# A minibinder against a Mesorhizobium methyltransferase

The target, a class I SAM-dependent methyltransferase from an unclassified Mesorhizobium, or possibly one domain of it: APVFVEASGRLTMLSGLGDKVRFHEADAAKLPFADNTFNAAICFYVGMNIADKAAVIGQAFRVLKPGGKLIWTEAVLAAGEPNYPLPWAVAPETSHLVDRDTLKTLFADAGFHIDEVIDETGEHVELAMQRASSGIIPSPVQRQVNEIVLGTEFVQRRKNYIRSLSEGRLASLAIIVSKPA

The starting 70-residue minibinder: GKVRIEAVVVDPDTKGLTEEQKKELFKKEQKMVLLAEKLIKKKIGDNPTKILIVMNDPRYSITAFLEILQ

The two are predicted to dock like this:
Amino acid sequence: APVFVEASGRLTMLSGLGDKVRFHEADAAKLPFADNTFNAAICFYVGMNIADKAAVIGQAFRVLKPGGKLIWTEAVLAAGEPNYPLPWAVAPETSHLVDRDTLKTLFADAGFHIDEVIDETGEHVELAMQRASSGIIPSPVQRQVNEIVLGTEFVQRRKNYIRSLSEGRLASLAIIVSKPA
Amino acid sequence: GKVRIEAVVVDPDTKGLTEEQKKELFKKEQKMVLLAEKLIKKKIGDNPTKILIVMNDPRYSITAFLEILQ
């Protein structure tokens, strides 16, 4: 959208990122890049919102160079049911969670070699507890921005996520995969 | 300049935001890109010459929320 293009220009200037970052609004299942373009990629907490994960994973595979690596971060189902509402879904029917074995199979089916599966659940729970004890609170403008997307219950949704991690209902994963040479 | 990072934001929603709110969202996007780059360096190593970041609206990201609020 026009706002995003202008925003990416202003964001680049404000962030000190200079000329090194270009922002795009695009469908992750139809990336606007040529085959074999990138040495490295990260898909950063998008998967829980994507029904067709295979299409997005396939696009990542296409645009990576042979030997290129992808980091995929996603919350996955573990034991029982998550504590809804979650930041990305008020109920299970609007959530695209899968378990870790399903996710690993999707990467293998796309042609990736799975290099490492890192469970960051404990680290994220610990970070959330440190954050809660710090006394740092969001500014009024940060609260307003969060409320537009997550609604007035955004604090509770985030607490439900951390609780789901703590109770072993979700796990937070970083999966590192490679496009074969 | 030499663009090294292509960042794809999936499904951004800026409808109804004031200019101040848009600036705050842009700060979150910046922090998400910086965090993503840090993770790439930590987990893959230094010096990829061309990086793709695929991210959603940063307001949904729990990891970025925990770090952005600092």

The site centered on two target strands, around V21–A26 and A40–F44, each paired with a binder strand. The binder's first helix lay across target L17, F23, I42, F44 and I71, while its second helix and the preceding loop approached target Y45, V149 and Y161. All structures and outcomes here were computed, not measured. Each trial modified the incumbent, the best design so far.

## The first helix and second strand

In trial 1, introducing E to Y at position 29, A to N at position 36 and L to R at position 39 left predicted affinity essentially unchanged. Binder Y29 settled against target F23, and binder N36 kept alanine's contacts. Binder R39 traded packing on target F44 for a salt bridge to target E120, perhaps an even exchange. The starting design stayed.

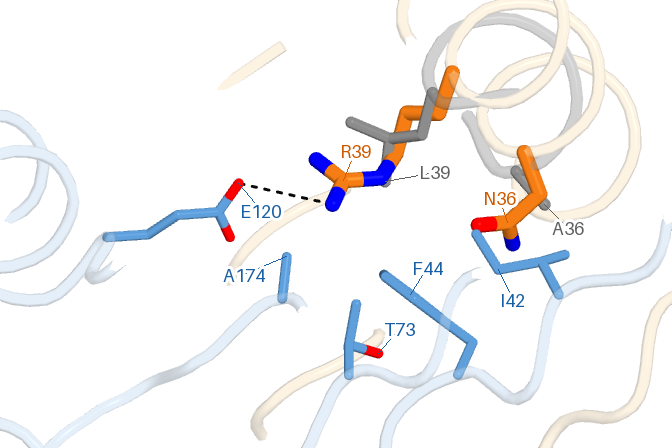
L to R at position 39 and A to N at position 36 near target I42, F44 and E120, with old side chains gray, new ones orange and target residues blue. Dashes in these pictures mark polar contacts in a single prediction; some don't hold up in repeat predictions, and the text doesn't count them.

Trial 2 made K to Q at position 50, N to P at position 56 and Y to K at position 60: a probable improvement in binding. Binder Q50 added a backbone hydrogen bond to target A40. Binder P56 exchanged a hydrogen bond to the target Y45 backbone for packing on Y45 and V46, which suits its nonpolar ring. Binder K60 gave up tyrosine's packing on target V149 and L150. The credit could not be divided, and all three replacements were carried forward.

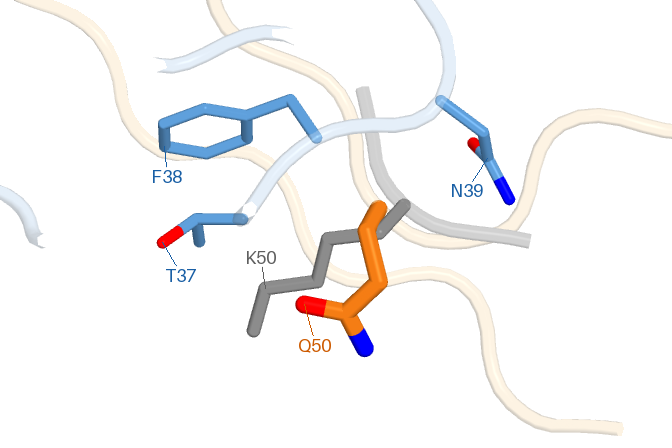
K to Q at position 50 beside target T37, F38 and N39.

In trial 3, V to T at position 3, L to R at position 39 and P to V at position 48 basically moved predicted binding nowhere. Binder T3 and V48 kept their predecessors' partners, target K20 and A40. Binder R39 again paired with target E120 without evident benefit, and the incumbent stood.

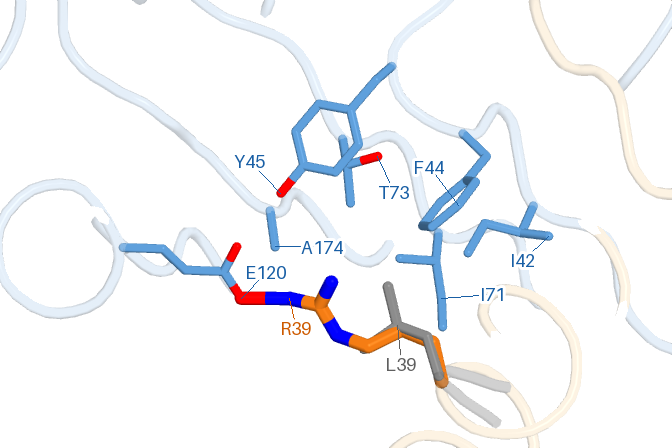
L to R at position 39 among target I42, I71 and E120.

Computationally, the trial 4 binder, carrying Q to E at position 30, L to V at position 52 and F to V at position 65, bound comparably to the incumbent. Binder E30 swapped packing on target L17 for hydrogen bonds to S15 and the G16 backbone. The shorter V52 lost target F33 but retained F38, A41 and the strand pairing. Binder V65 packed on target R158, which phenylalanine had only grazed. None was kept.

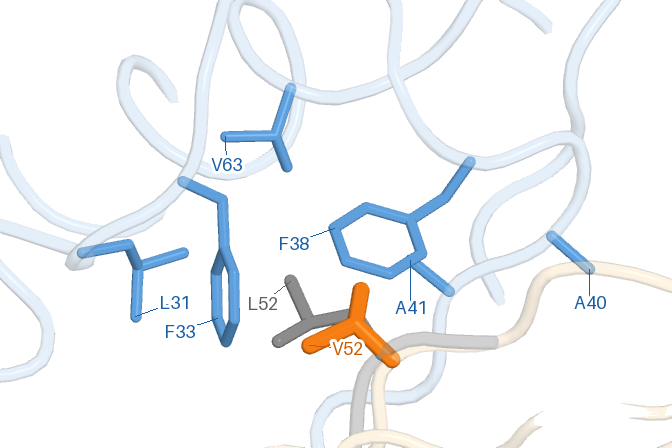
L to V at position 52 near target F33, F38 and A41.

## The first strand and second helix

With V to W at position 3, E to Y at position 6 and R to W at position 59, trial 5 was predicted to make recognition deteriorate sharply. Binder E6 had formed a salt bridge with target R22 and a hydrogen bond with H24; tyrosine kept only the packing. Binder W3 scarcely reached target K20, while W59 still lay on target V149. The lost polar contacts were a plausible, though not isolated, cause, and the set was dropped.

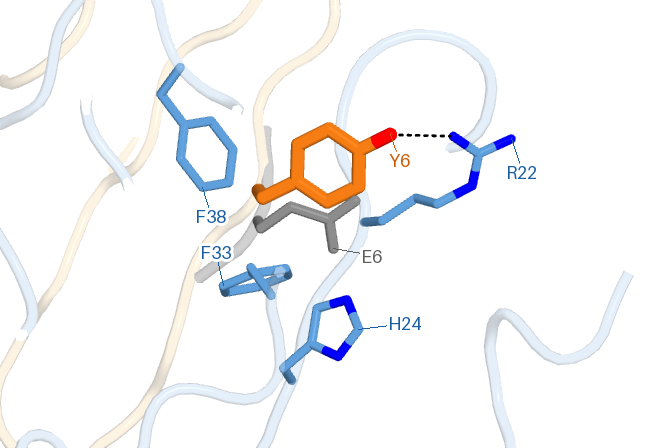
E to Y at position 6 beside target R22, H24, F33 and F38.

Introducing Q to N at position 50, I to P at position 62 and I to V at position 68 in trial 6 left modelled affinity about level. Binder N50 lost the backbone bond to target A40 but gained a hydrogen bond to the T37 backbone. Binder P62 lost target P87 while holding Y45, M48, W88 and Y161, and binder V68 packed on target R131. The incumbent remained.

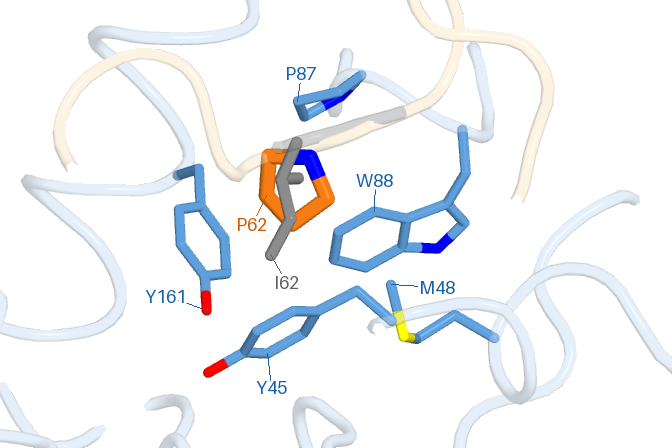
I to P at position 62 among target Y45, M48, W88 and Y161.

Trial 7 brought Q to R at position 21, L to F at position 66 and I to L at position 68: probably a wash for binding. Binder R21 and F66 kept the existing contacts with target I148 and Y45, respectively, and binder L68 only brushed target R131. These replacements found no new partners and were not retained.

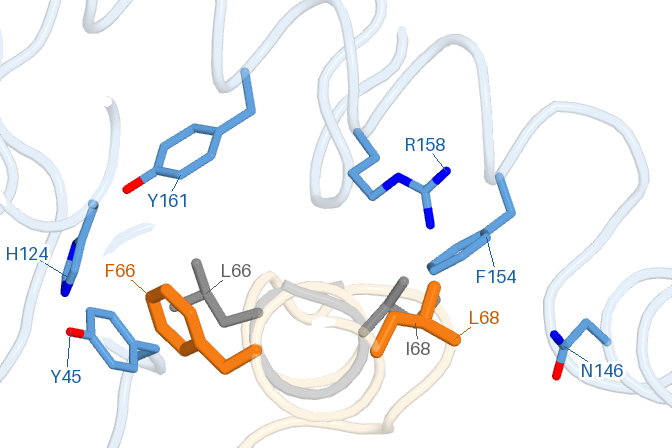
I to L at position 68 and L to F at position 66 near target Y45, H124 and R158.

## The helices and the central sheet

In trial 8, I to F at position 44, T to L at position 63 and I to V at position 68 pushed predicted binding upward. Binder I44 had touched target K69 and I71; the larger ring also reached A40 and I176. Binder L63 packed on target F44 and Y45, where threonine had made no lasting contact. Binder V68 stayed peripheral. Fuller coverage of nonpolar surface at positions 44 and 63 was the likeliest explanation, and all three entered the incumbent.

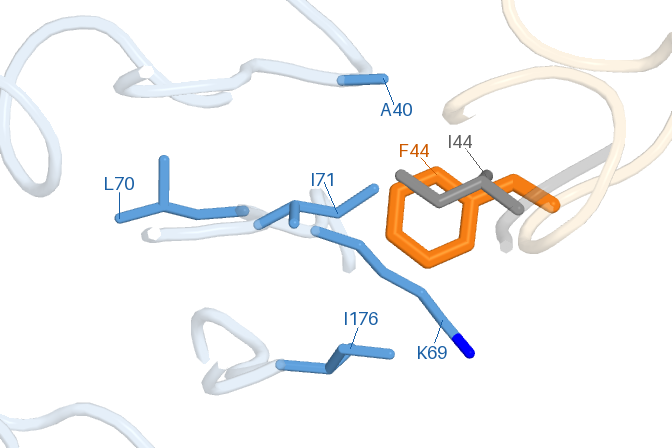
I to F at position 44 against target A40, K69, I71 and I176.

By computation, the trial 9 binder, with Q to I at position 21, E to Q at position 37 and L to F at position 52, bound much like the incumbent. Binder I21 stayed on target I148. Binder Q37 lost the salt bridge to target K20, while binder F52 left target F33 and reached A60, V63 and L64. Gain and loss may have cancelled, and nothing was adopted.

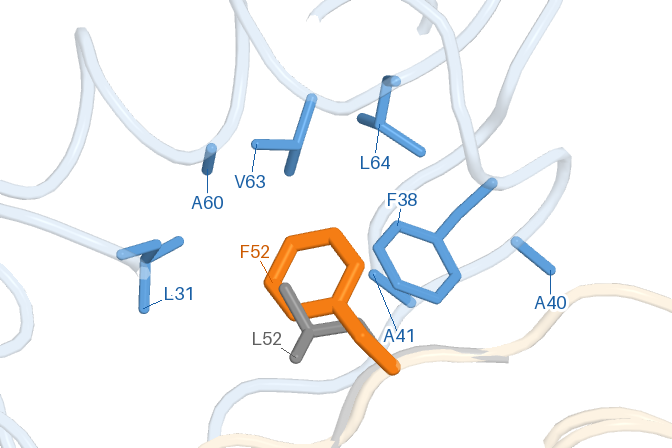
L to F at position 52 among target F38, A41, V63 and L64.

With F to I at position 26, K to R at position 28 and P to L at position 58, trial 10 was expected to impair recognition. Binder I26 touched target L11 instead of F23, and binder Q30 also lost F23. Binder R28 gained a hydrogen bond to target N146, while L58, like the proline, hardly met target L150. Uncovering the F23 ring may have outweighed the new bond. The incumbent held.

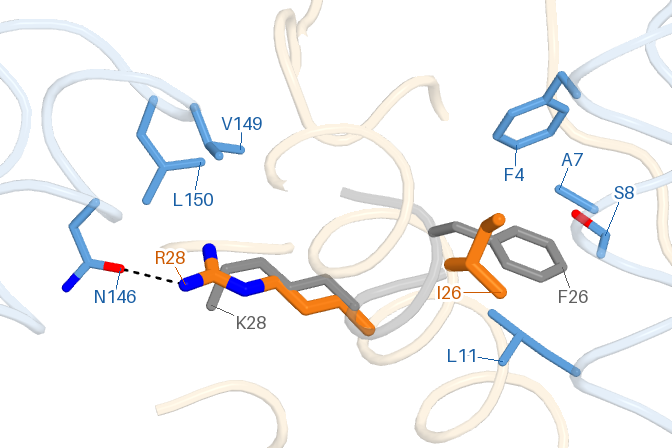
F to I at position 26 and K to R at position 28 near target L11 and N146.

Introducing N to D at position 47, M to N at position 55 and K to R at position 60 in trial 11 decreased predicted affinity. Binder D47 remained at the fringe of target N39. Binder N55 exchanged methionine's packing on target F23 for a hydrogen bond to the target F44 backbone, and binder R60 lost target W88. Again, a hydrogen bond seemed poor compensation for packing on aromatic rings, and the set was discarded.

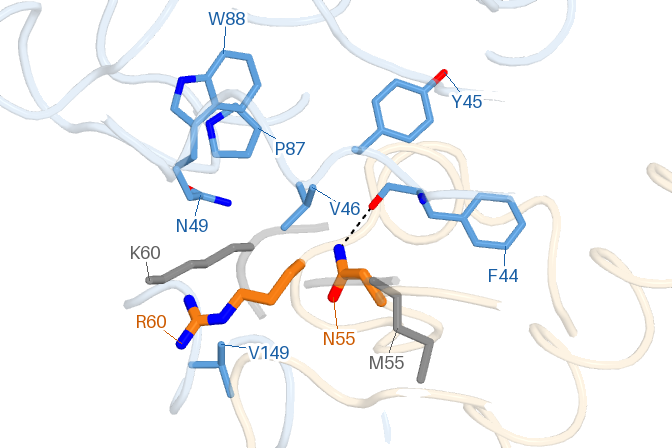
M to N at position 55 and K to R at position 60 near target F44, Y45 and W88.

Trial 12 combined A to F at position 36, F to Y at position 44 and Q to L at position 70: a probable, and severe, impairment of binding. Binder F36 found only alanine's partners, target I42 and F44, possibly crowding them. Binder Y44 lost target A40 and I176, perhaps because its hydroxyl suited that nonpolar patch poorly. Binder L70 made only glancing contact. None went forward.

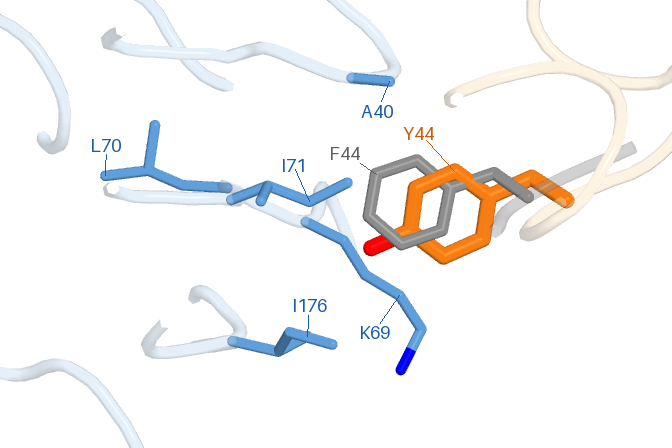
F to Y at position 44 near target A40, K69, I71 and I176.

## The second strand and its neighbors

In trial 13, Q to Y at position 50, K to M at position 60 and L to I at position 63 pushed modelled binding downward. Binder Y50 lost the backbone bond to target A40, but so had asparagine without evident cost. Binder M60 kept target W88. More telling was binder I63, which lost target F44 and Y45; like threonine, it branches near the backbone and may not reach as leucine does. The incumbent was retained.

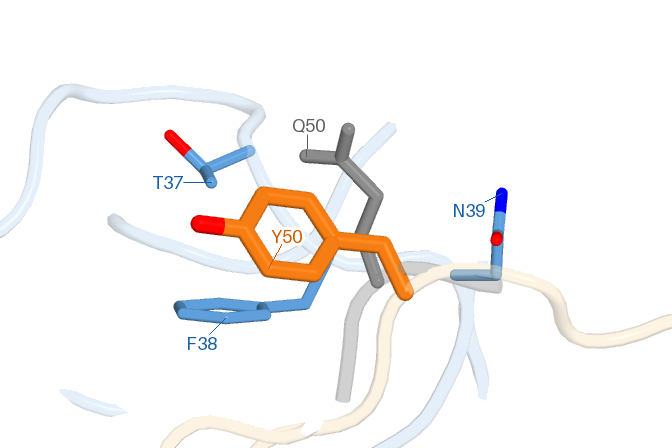
Q to Y at position 50 beside target T37, F38 and N39.

Computationally, the trial 14 binder, carrying P to Y at position 12, Q to F at position 50 and L to A at position 52, bound far less favorably than the incumbent. Binder Y12 touched target R10 instead of E25. Binder F50 and A52 lost their backbone bonds to target N39, A40 and I42, and their packing on F38. This stretch of strand pairing had apparently come undone, perhaps because alanine was too small to anchor it. The set was rejected.

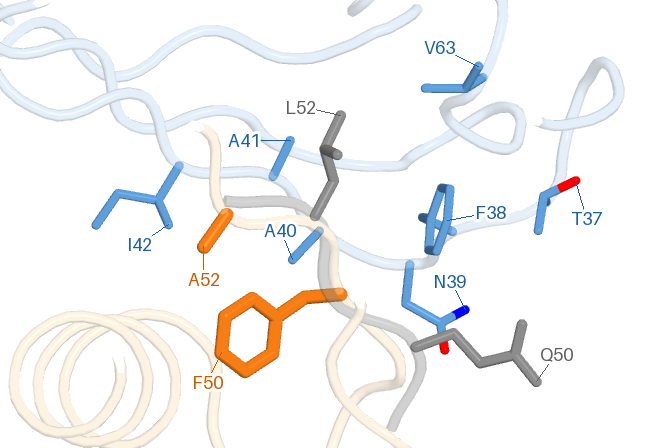
Q to F at position 50 and L to A at position 52 along target F38, N39, A40 and I42.

## The helix contacts and the paired strands

With A to S at position 36, E to H at position 37 and F to W at position 65, recognition in trial 15 was predicted to deteriorate. Binder S36 lost target F44, and binder H37 traded the target K20 salt bridge for packing on L17. In this incumbent, binder F65 nestled among target P87, F154, R157 and R158; tryptophan, perhaps too bulky, shifted to H124 and I162. None was kept.

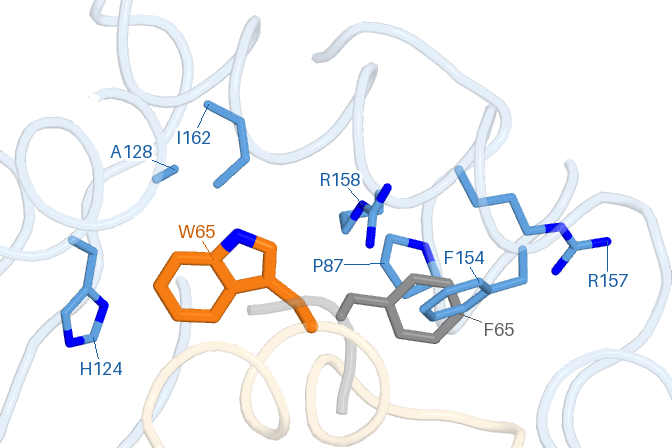
F to W at position 65 near target H124, F154, R158 and I162.

Introducing E to Q at position 24, F to M at position 44 and F to R at position 65 in trial 16 lowered computed affinity. Binder Q24 added contact with target V149, but binder M44 fell short of target I176, and R65 had no stable partner. The nearby target R157 and R158 may have repelled the added positive charge. The incumbent stood.

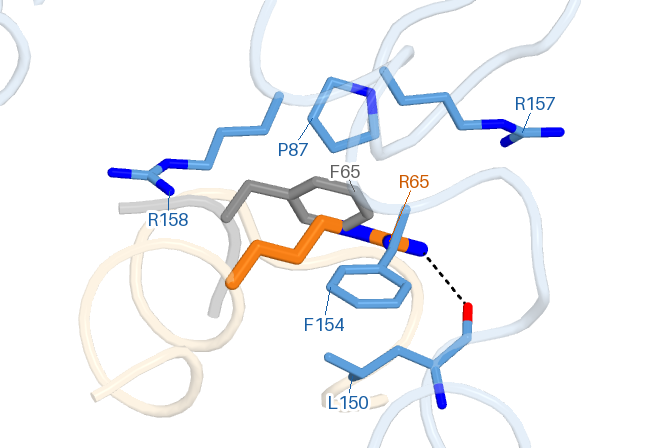
F to R at position 65 near target P87, F154, R157 and R158.

Trial 17 made F to I at position 44, R to K at position 59 and F to R at position 65: a probable impairment of binding. Binder I44 surrendered target A40 and I176, and binder K59 lost target L150 and the backbone hydrogen bond to R157. This time binder R65 packed on target P87, F154 and R158, so arginine could fit there, though its charge may still have been unwelcome. The set was dropped.

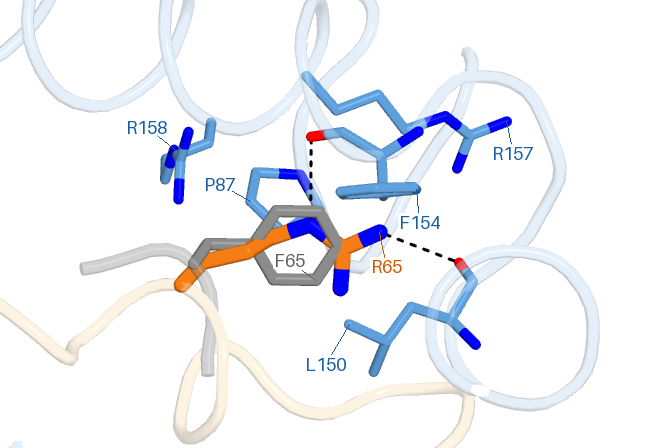
F to R at position 65 beside target P87, F154 and R158.

In trial 18, E to D at position 6, Q to L at position 21 and L to M at position 52 left predicted binding basically where it was. Binder D6 lost target R22 but, unlike tyrosine, kept the hydrogen bond to H24. Binder L21 moved from target I148 to V149, and binder M52 preserved leucine's contacts while adding target L31 and V63. The incumbent stayed.

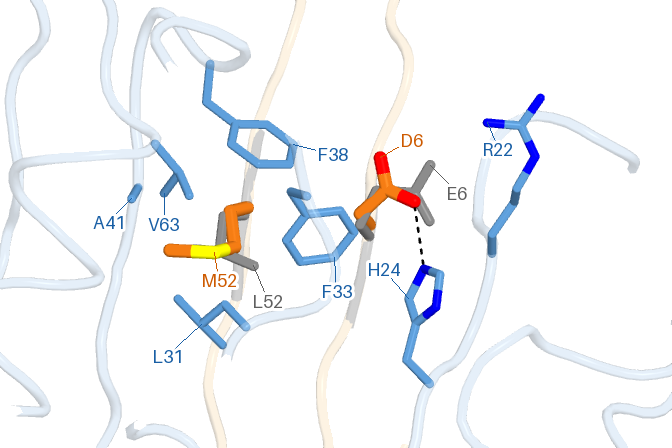
L to M at position 52 and E to D at position 6 near target H24, F33, F38 and V63.

## The whole interface

The best design came from trial 8 and carried Q50, P56 and K60 from trial 2, together with F44, L63 and V68. It was predicted to bind far better than the start, with a confidently modelled interface.

Its sequence: GKVRIEAVVVDPDTKGLTEEQKKELFKKEQKMVLLAEKLIKKKFGDNPTQILIVMPDPRKSILAFLEVLQ

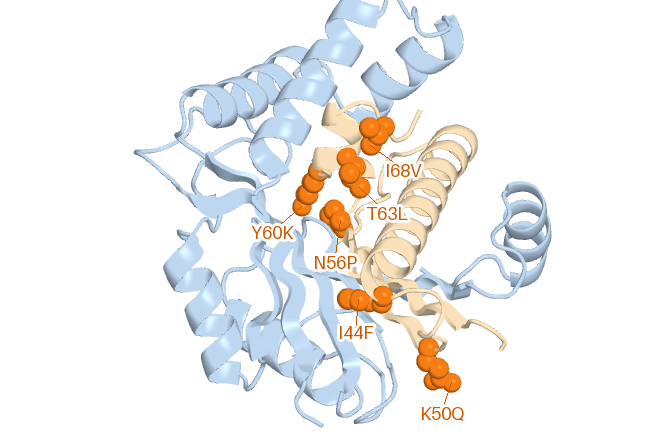
The final complex, with the target pale blue, the binder pale orange and side chains that differ from the start as orange spheres.

The predictions favored a binder that paired with both target strands, through its positions 5–9 and 50–54. Since replacements always came in groups, the side-chain preferences are inferences. Position 6 suited an acid that hydrogen-bonded to target H24. Position 50 did well with an amide, and position 52 accepted leucine, valine, methionine or phenylalanine against target F38 and A41.

Around that sheet, the models favored nonpolar packing: binder F44 reaching target A40 and I176, binder L63 on target F44 and Y45, binder F26 and M55 on target F23, and binder P56 on target Y45 and V46. Binder F65 suited the pocket by target F154 and R158, although valine was tolerated in an earlier design that barely used it.

The predictions argued against aromatics at binder positions 6 and 50, alanine at 52, isoleucine at 63, tryptophan or arginine at 65, and giving up phenylalanine at 44. New hydrogen bonds or salt bridges obtained at the expense of packing brought no predicted gain.